Mutating a minibinder against a phage tail assembly protein

The target is a phage tail assembly protein from Enterobacteriaceae.

Target sequence: MTYPAEVKVITLYTAIKDQQGNELTCLSMREPKVFDRLKFSYLTCSEDEKDLIMIADLCGQDVDVLKGLTIADYKQLEDQFVVFMVPPQKRAALLKKMGYQKEKSSGQ

Starting binder sequence: SEEEKREVLALLSRIEKLAEELRRKQEEKLARGEITEEQARESNRRIDEIFRLIREVRGAPDVLSLEAHRGVLKIKFLVAQVYAVVA

Co-folded model of the target and the binder:
Amino acid sequence: MTYPAEVKVITLYTAIKDQQGNELTCLSMREPKVFDRLKFSYLTCSEDEKDLIMIADLCGQDVDVLKGLTIADYKQLEDQFVVFMVPPQKRAALLKKMGYQKEKSSGQ
Amino acid sequence: SEEEKREVLALLSRIEKLAEELRRKQEEKLARGEITEEQARESNRRIDEIFRLIREVRGAPDVLSLEAHRGVLKIKFLVAQVYAVVA
Repeated sequence: MTYPAEVKVITLYTAIKDQQGNELTCLSMREPKVFDRLKFSYLTCSEDEKDLIMIADLCGQDVDVLKGLTIADYKQLEDQFVVFMVPPQKRAALLKKMGYQKEKSSGQ
Repeated sequence: SEEEKREVLALLSRIEKLAEELRRKQEEKLARGEITEEQARESNRRIDEIFRLIREVRGAPDVLSLEAHRGVLKIKFLVAQVYAVVA
């Protein structure tokens, strides 16, 4: 059984604007691939800046757009980026064990 | 807020339990030959670092600070790295 590369939609707590002035209420993060790591391997900036640049690319957004995120919303993106580091068959169990899935806690 | 602080501390407690479980699983898999000695050593180093970082965040003046946030994120990456190998 194979798993297609995942795209995860993250609903923002606080809307932001893209470069066109359009309101964004969610972001779609694609699963990183080896190409994505190679694409950014030349960067010499801080680890935080590297993460921001890569996460922005995975969301199909310019870095400057993501600088408008609240820290709470950026944390949601960071958490999803972490989840993508495990094989897809292990993601649900990890999320449950760590409590990343707050669907029931946040009103489900 | 106090609710946010409780949520961070609860997360650290869940991670601590998971790290203990992952160490036991790593030991079992090494004994059965399902992982290499190198994988076991690497997993142990990461698990040790997870516990060290948990102690640092718990001891921080403010568990909601940027420094504490960075620590928690590093803990999350370390957990994912160990989980991918031994779970």

All structures and changes in binding described here are computed predictions, unconfirmed by measurement.

Round 1 makes L18→V and L73→E, a variant predicted to lower affinity sharply. In the starting binder, L18 on helix 1 rests against target K97, and L73 on helix 3 against target E78. The variant cannot be placed reliably on the target. Valine has less reach than leucine, and glutamate may repel E78, but their effects cannot be separated. The starting design remains the current lead.

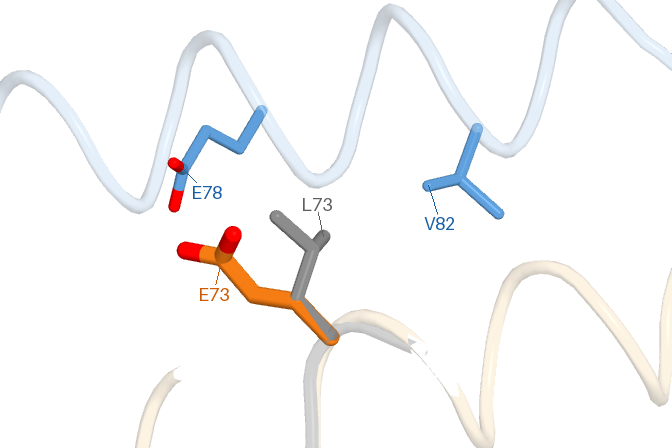
L73→E near target E78 and V82, with the variant overlaid on the earlier pose, the old side chain in gray, the new in orange and target residues in blue. Only one of the repeated predictions is pictured each time, with dashes for its possible hydrogen bonds; a bond that most other predictions lack is treated as absent in the text.

Round 2 puts R14→L on the binder, and predicted binding is far down against the current lead. R14, on helix 1, hydrogen-bonds to the backbone of target M98. A leucine side chain cannot make that bond, which may be why no convincing complex emerges. Arginine stays.

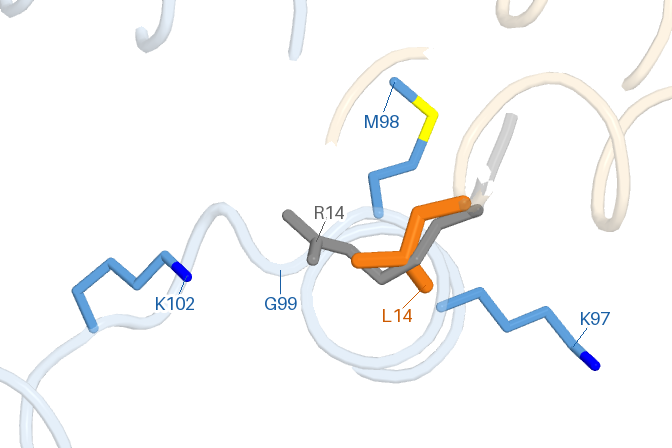
R14→L overlaid on the earlier pose, near target K97, M98, G99 and K102.

With Y83→F included in round 3, the binder is expected to outbind the current lead. On helix 3, Y83 lies against target K90, L94 and K97; phenylalanine keeps the first two and trades K97 for A93. Removing the hydroxyl plausibly suits this patch of nonpolar side chains and lysine carbons. Elsewhere, binder A84 meets target P87 and binder K29 nears the like-charged target K90, while binder K76 and V79 leave target Y100 and M98, respectively. This variant becomes the current lead.

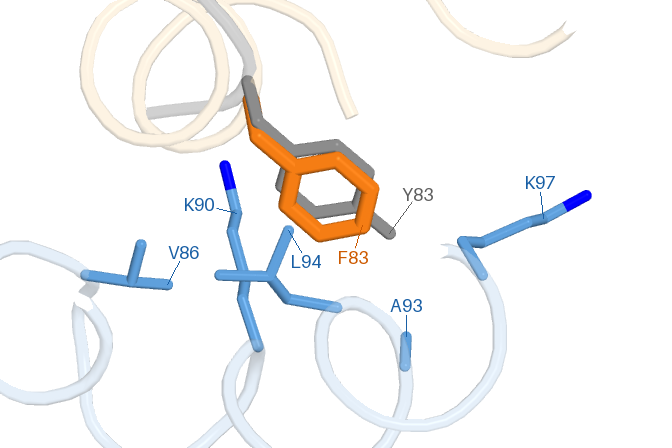
Y83→F among target V86, K90, A93, L94 and K97.

If E21→D and F83→Y are introduced, as in round 4, binding is predicted to weaken. E21 on helix 1 forms a salt bridge with target K97, whereas aspartate, a carbon shorter, holds no lasting contact. Tyrosine returns from target A93 to K97, undoing the previous round, so the cost of the broken bridge alone is unclear. Neither mutation is kept.

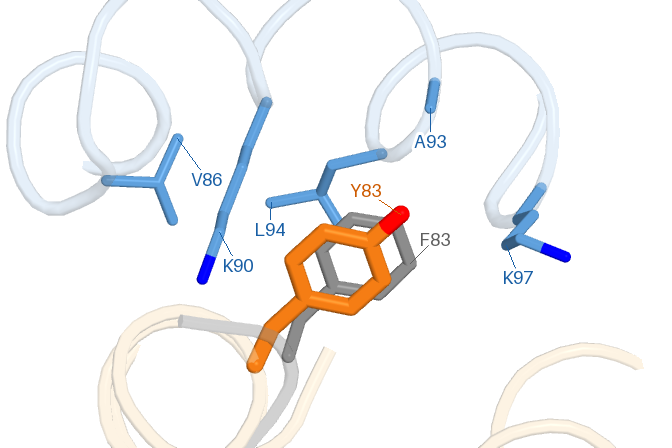
F83→Y among target V86, K90, A93, L94 and K97.

The short version for round 5, R14→Y with L18→D: much worse predicted binding. Tyrosine gives up the backbone bond to target M98 and leans on target K97 and Y100. D18 gains a salt bridge to K97, but binder E21 loses its own, and binder I15 leaves M98. A new salt bridge can simply take the place of an old one. Both mutations are dropped.

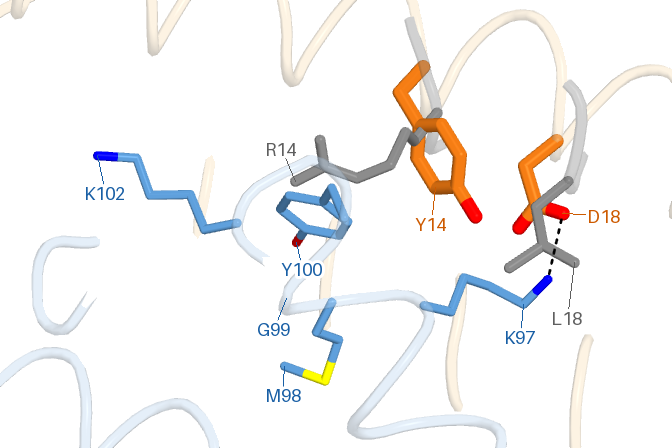
R14→Y and L18→D beside target K97, M98, G99, Y100 and K102.

In round 6, variant R70→G gives a predicted affinity loss. R70 on helix 3 lies against target D48 and pairs with its charge, while glycine hardly reaches it. Binder I15 also loses target M98. The missing salt bridge is a likely cause, and glycine's flexibility may loosen the helix too. R70 is retained.

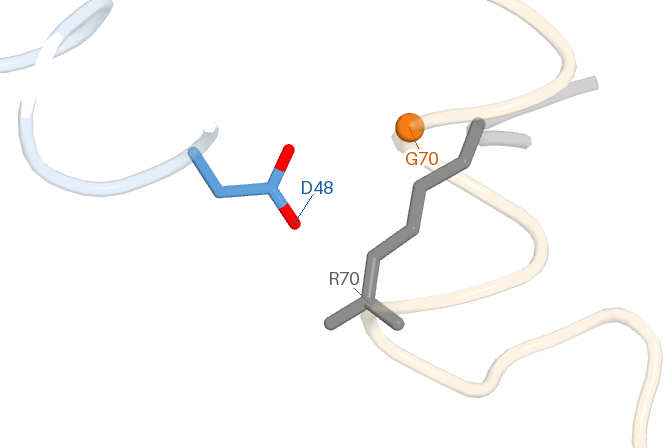
R70→G beside target D48.

Round 7 combines L18→E and L73→Y, a variant modelled as strongly affinity-lowering. E18 adds a salt bridge with target K97, and Y73 reaches target V82 as well as E78. These apparent gains do not explain the result. Binder I15 and A84 do lose target M98 and P87, respectively, and position 18 may prefer a nonpolar residue, but neither mutation can be blamed alone. The current lead stands.

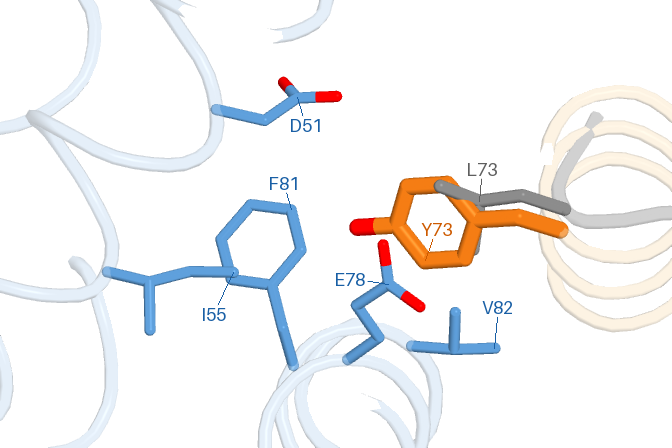
L73→Y among target D51, I55, E78, F81 and V82.

Round 8 places L73→F on the binder, and computed binding is roughly flat against the current lead. The ring keeps target E78 and adds target V82, but binder F77 loses its own contact with V82. The larger side chain may only redistribute the packing between neighbours. Leucine stays.

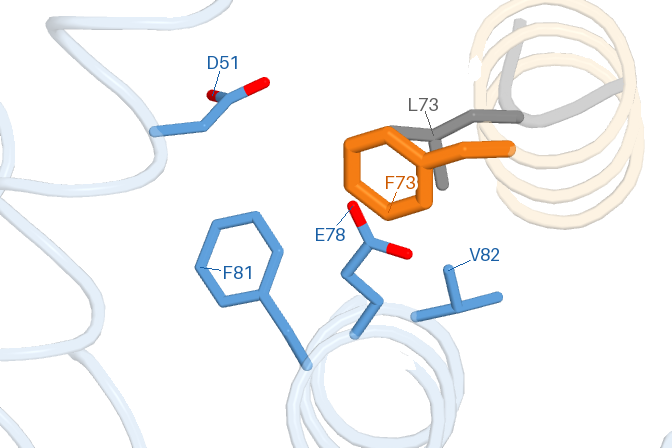
L73→F among target D51, E78, F81 and V82.

With R24→E in round 9, the binder is expected to track the current lead closely. Neither residue at this helix 1 position makes a persistent target contact, which probably explains why even a charge reversal matters so little. The mutation is not carried forward.

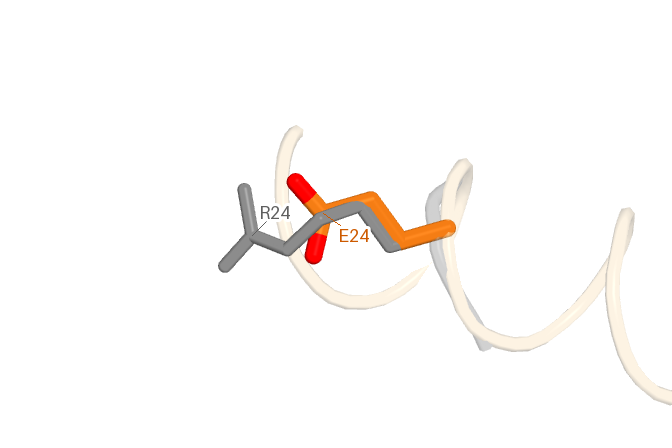
R24→E, with no target residue close enough to draw.

If F83→E is introduced, as in round 10, binding is predicted to weaken greatly. The ring that sits against target K90, A93 and L94 is gone, and no dependable bound arrangement is found. Glutamate might seem a natural partner for K90, but this patch appears to need nonpolar bulk more than an opposite charge. F83 remains.

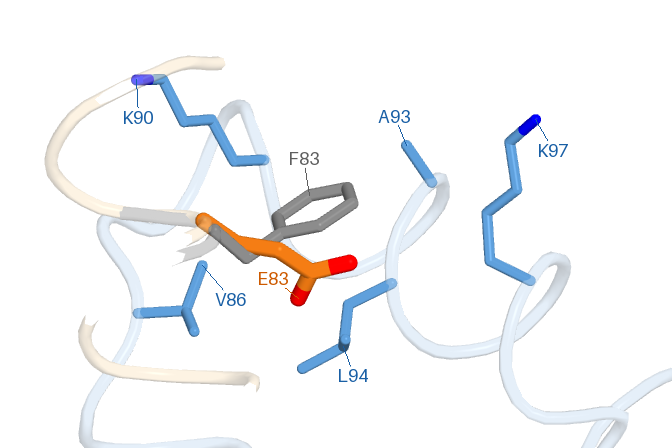
F83→E overlaid on the earlier pose, among target V86, K90, A93, L94 and K97.

The short version for I15→L in round 11: little change in predicted binding. Both isomers touch target M98 from helix 1, suggesting that this contact tolerates different branching. Nearby rearrangements, including a hydrogen bond from binder K76 to target Y100, bring no clear net benefit. The current lead keeps isoleucine.

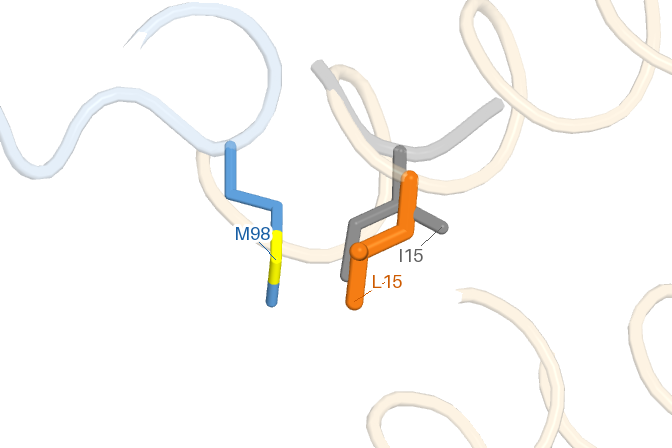
I15→L beside target M98.

In round 12, E21→D with F83→V gives a large predicted affinity loss. The variant's placement is too uncertain to read contacts from. Round 4 pairs the same aspartate with tyrosine and fares less badly, which suggests that valine is too small to cover target K90, A93 and L94 as a ring does. Neither mutation is adopted.

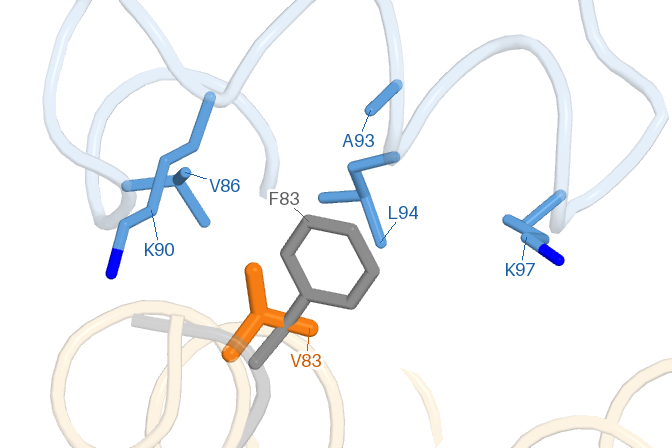
F83→V overlaid on the earlier pose, among target V86, K90, A93, L94 and K97.

Round 13 makes A87→L, which is modelled as affinity-lowering. A87, in the loop that ends the binder, hydrogen-bonds through its backbone to target K90, whereas leucine only grazes that lysine. A side chain can influence a backbone bond, here perhaps because extra bulk repositions the chain end. Alanine stays.

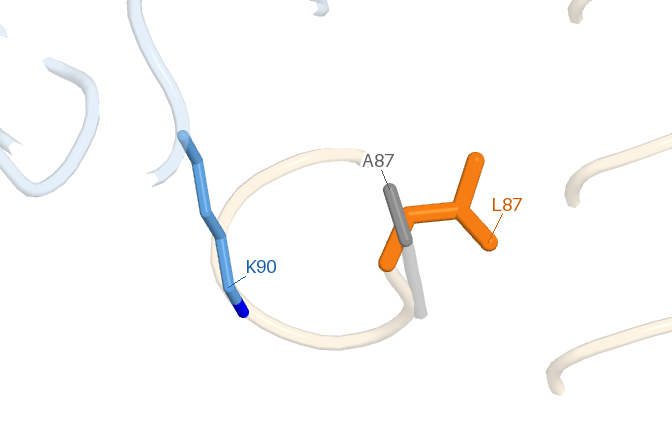
A87→L beside target K90.

Round 14 puts R70→F and A87→D on the binder, and predicted binding is down against the current lead. Phenylalanine still touches target D48 but cannot pair with its charge. D87 loses the backbone bond to target K90 and forms no salt bridge in exchange. Either loss could contribute, as could binder K25 approaching the similarly positive target K97. Both mutations are set aside.

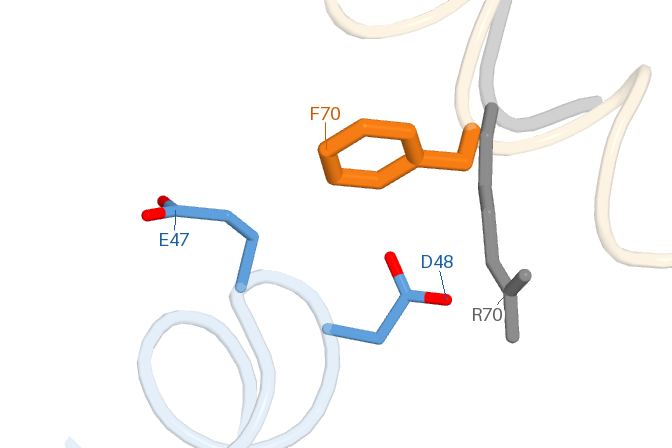
R70→F beside target E47 and D48.

With A84→I in round 15, the binder is expected to underperform the current lead. At this helix 3 position, isoleucine preserves alanine's contact with target P87 and its backbone bond to target K90, and adds target V86. Packing increases elsewhere too, so the contacts do not account for the decline. A84 is retained.

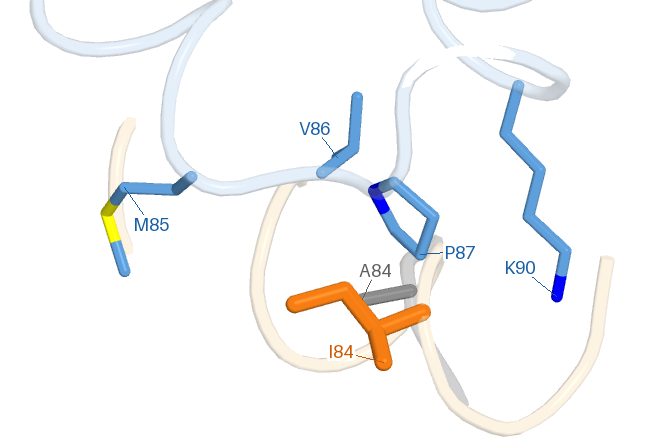
A84→I among target M85, V86, P87 and K90.

If R14→Y is introduced alone, as in round 16, binding is predicted to weaken sharply. Arginine bonds to the backbone of target M98 and touches target G99; tyrosine instead lies on target K97 and bonds to its backbone. Taken with the leucine result, this suggests that arginine's reach and hydrogen-bonding geometry suit the end of this target helix, where backbone carbonyls tend to be exposed. The current lead is unchanged.

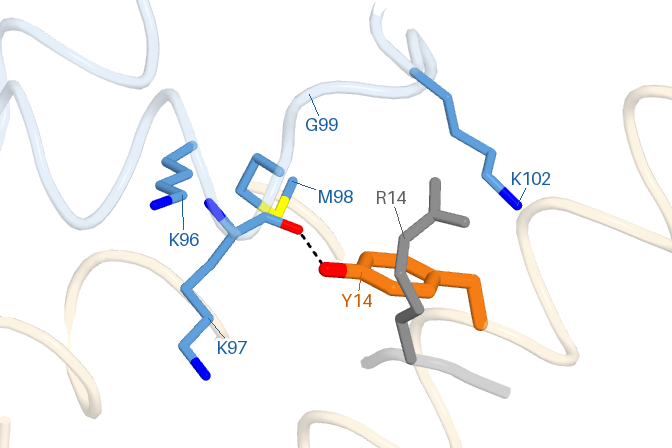
R14→Y near target K96, K97, M98, G99 and K102.

The short version for R70→Y in round 17: much worse predicted binding. Tyrosine touches target D48 without a salt bridge, the binder shifts on the target, and binder I15 loses target M98. Every replacement tried at position 70 removes the positive charge, the likely shared problem, though it is unclear why tyrosine fares worse than the variant carrying phenylalanine. Arginine stays.

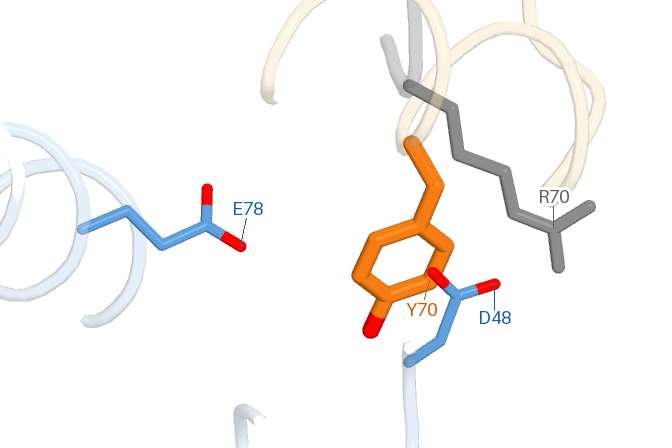
R70→Y near target D48 and E78.

In round 18, L11→F with F77→K gives a predicted affinity gain. On helix 1, L11 scarcely reaches target M98, while the larger phenylalanine settles against it. On helix 3, F77 contacts target F81, V82 and M85; lysine keeps M85, plausibly through its carbon chain, and forms a salt bridge with target D51. Binder K76 also gains M98, and binder A80 and Q81 gain M85, while binder A84 leaves target P87. Fuller methionine packing and the new charge pair may both help, but neither mutation is tested alone. Both are kept.

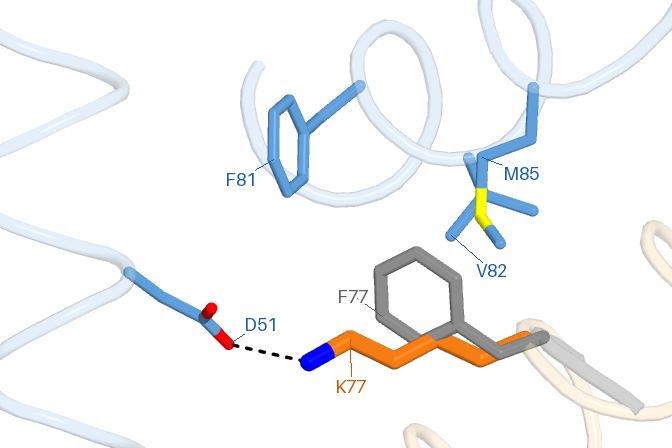
F77→K among target D51, F81, V82 and M85.

The best design overall carries L11→F, F77→K and Y83→F. It is predicted to bind far better than the starting design, and its interface is modelled with confidence.

Final binder sequence: SEEEKREVLAFLSRIEKLAEELRRKQEEKLARGEITEEQARESNRRIDEIFRLIREVRGAPDVLSLEAHRGVLKIKKLVAQVFAVVA

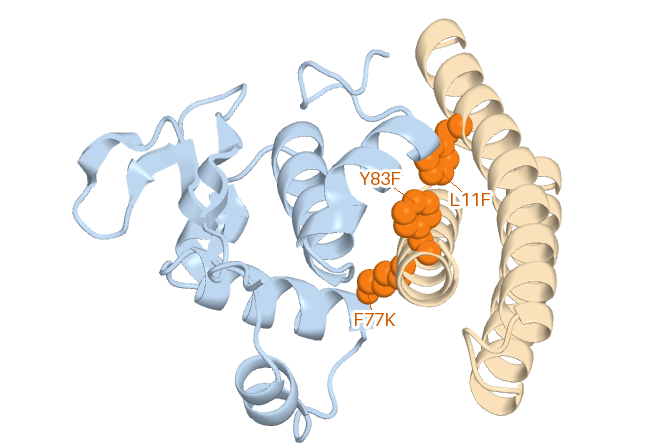
The whole final complex, with the target in pale blue, the binder in pale orange and the side chains that differ from the start as orange spheres.

On binder helix 1, the predictions favor arginine at 14, bonded to the backbone of target M98, with nonpolar residues at 11 and 15 against that methionine. Isoleucine and leucine serve about equally at 15. The best design meets target K97 with leucine at 18 and glutamate at 21, although those positions change only alongside other mutations.

On binder helix 3, they favor positive side chains facing the target's aspartates: most clearly R70 with D48, joined in the best design by K76 with D79 and K77 with D51. Support for binder K77 and F11 applies to the two together. Position 73 accepts leucine or phenylalanine, and position 83 does best with phenylalanine against target K90, A93 and L94. Alanine is favored at 84 and 87, where the binder's backbone bonds to target K90.

The predictions argue against replacing binder R14 or R70, putting a small or acidic residue at 83, or adding bulk at 84 or 87. Less firmly, they disfavor an acidic residue at 18, even when it forms a salt bridge with the target.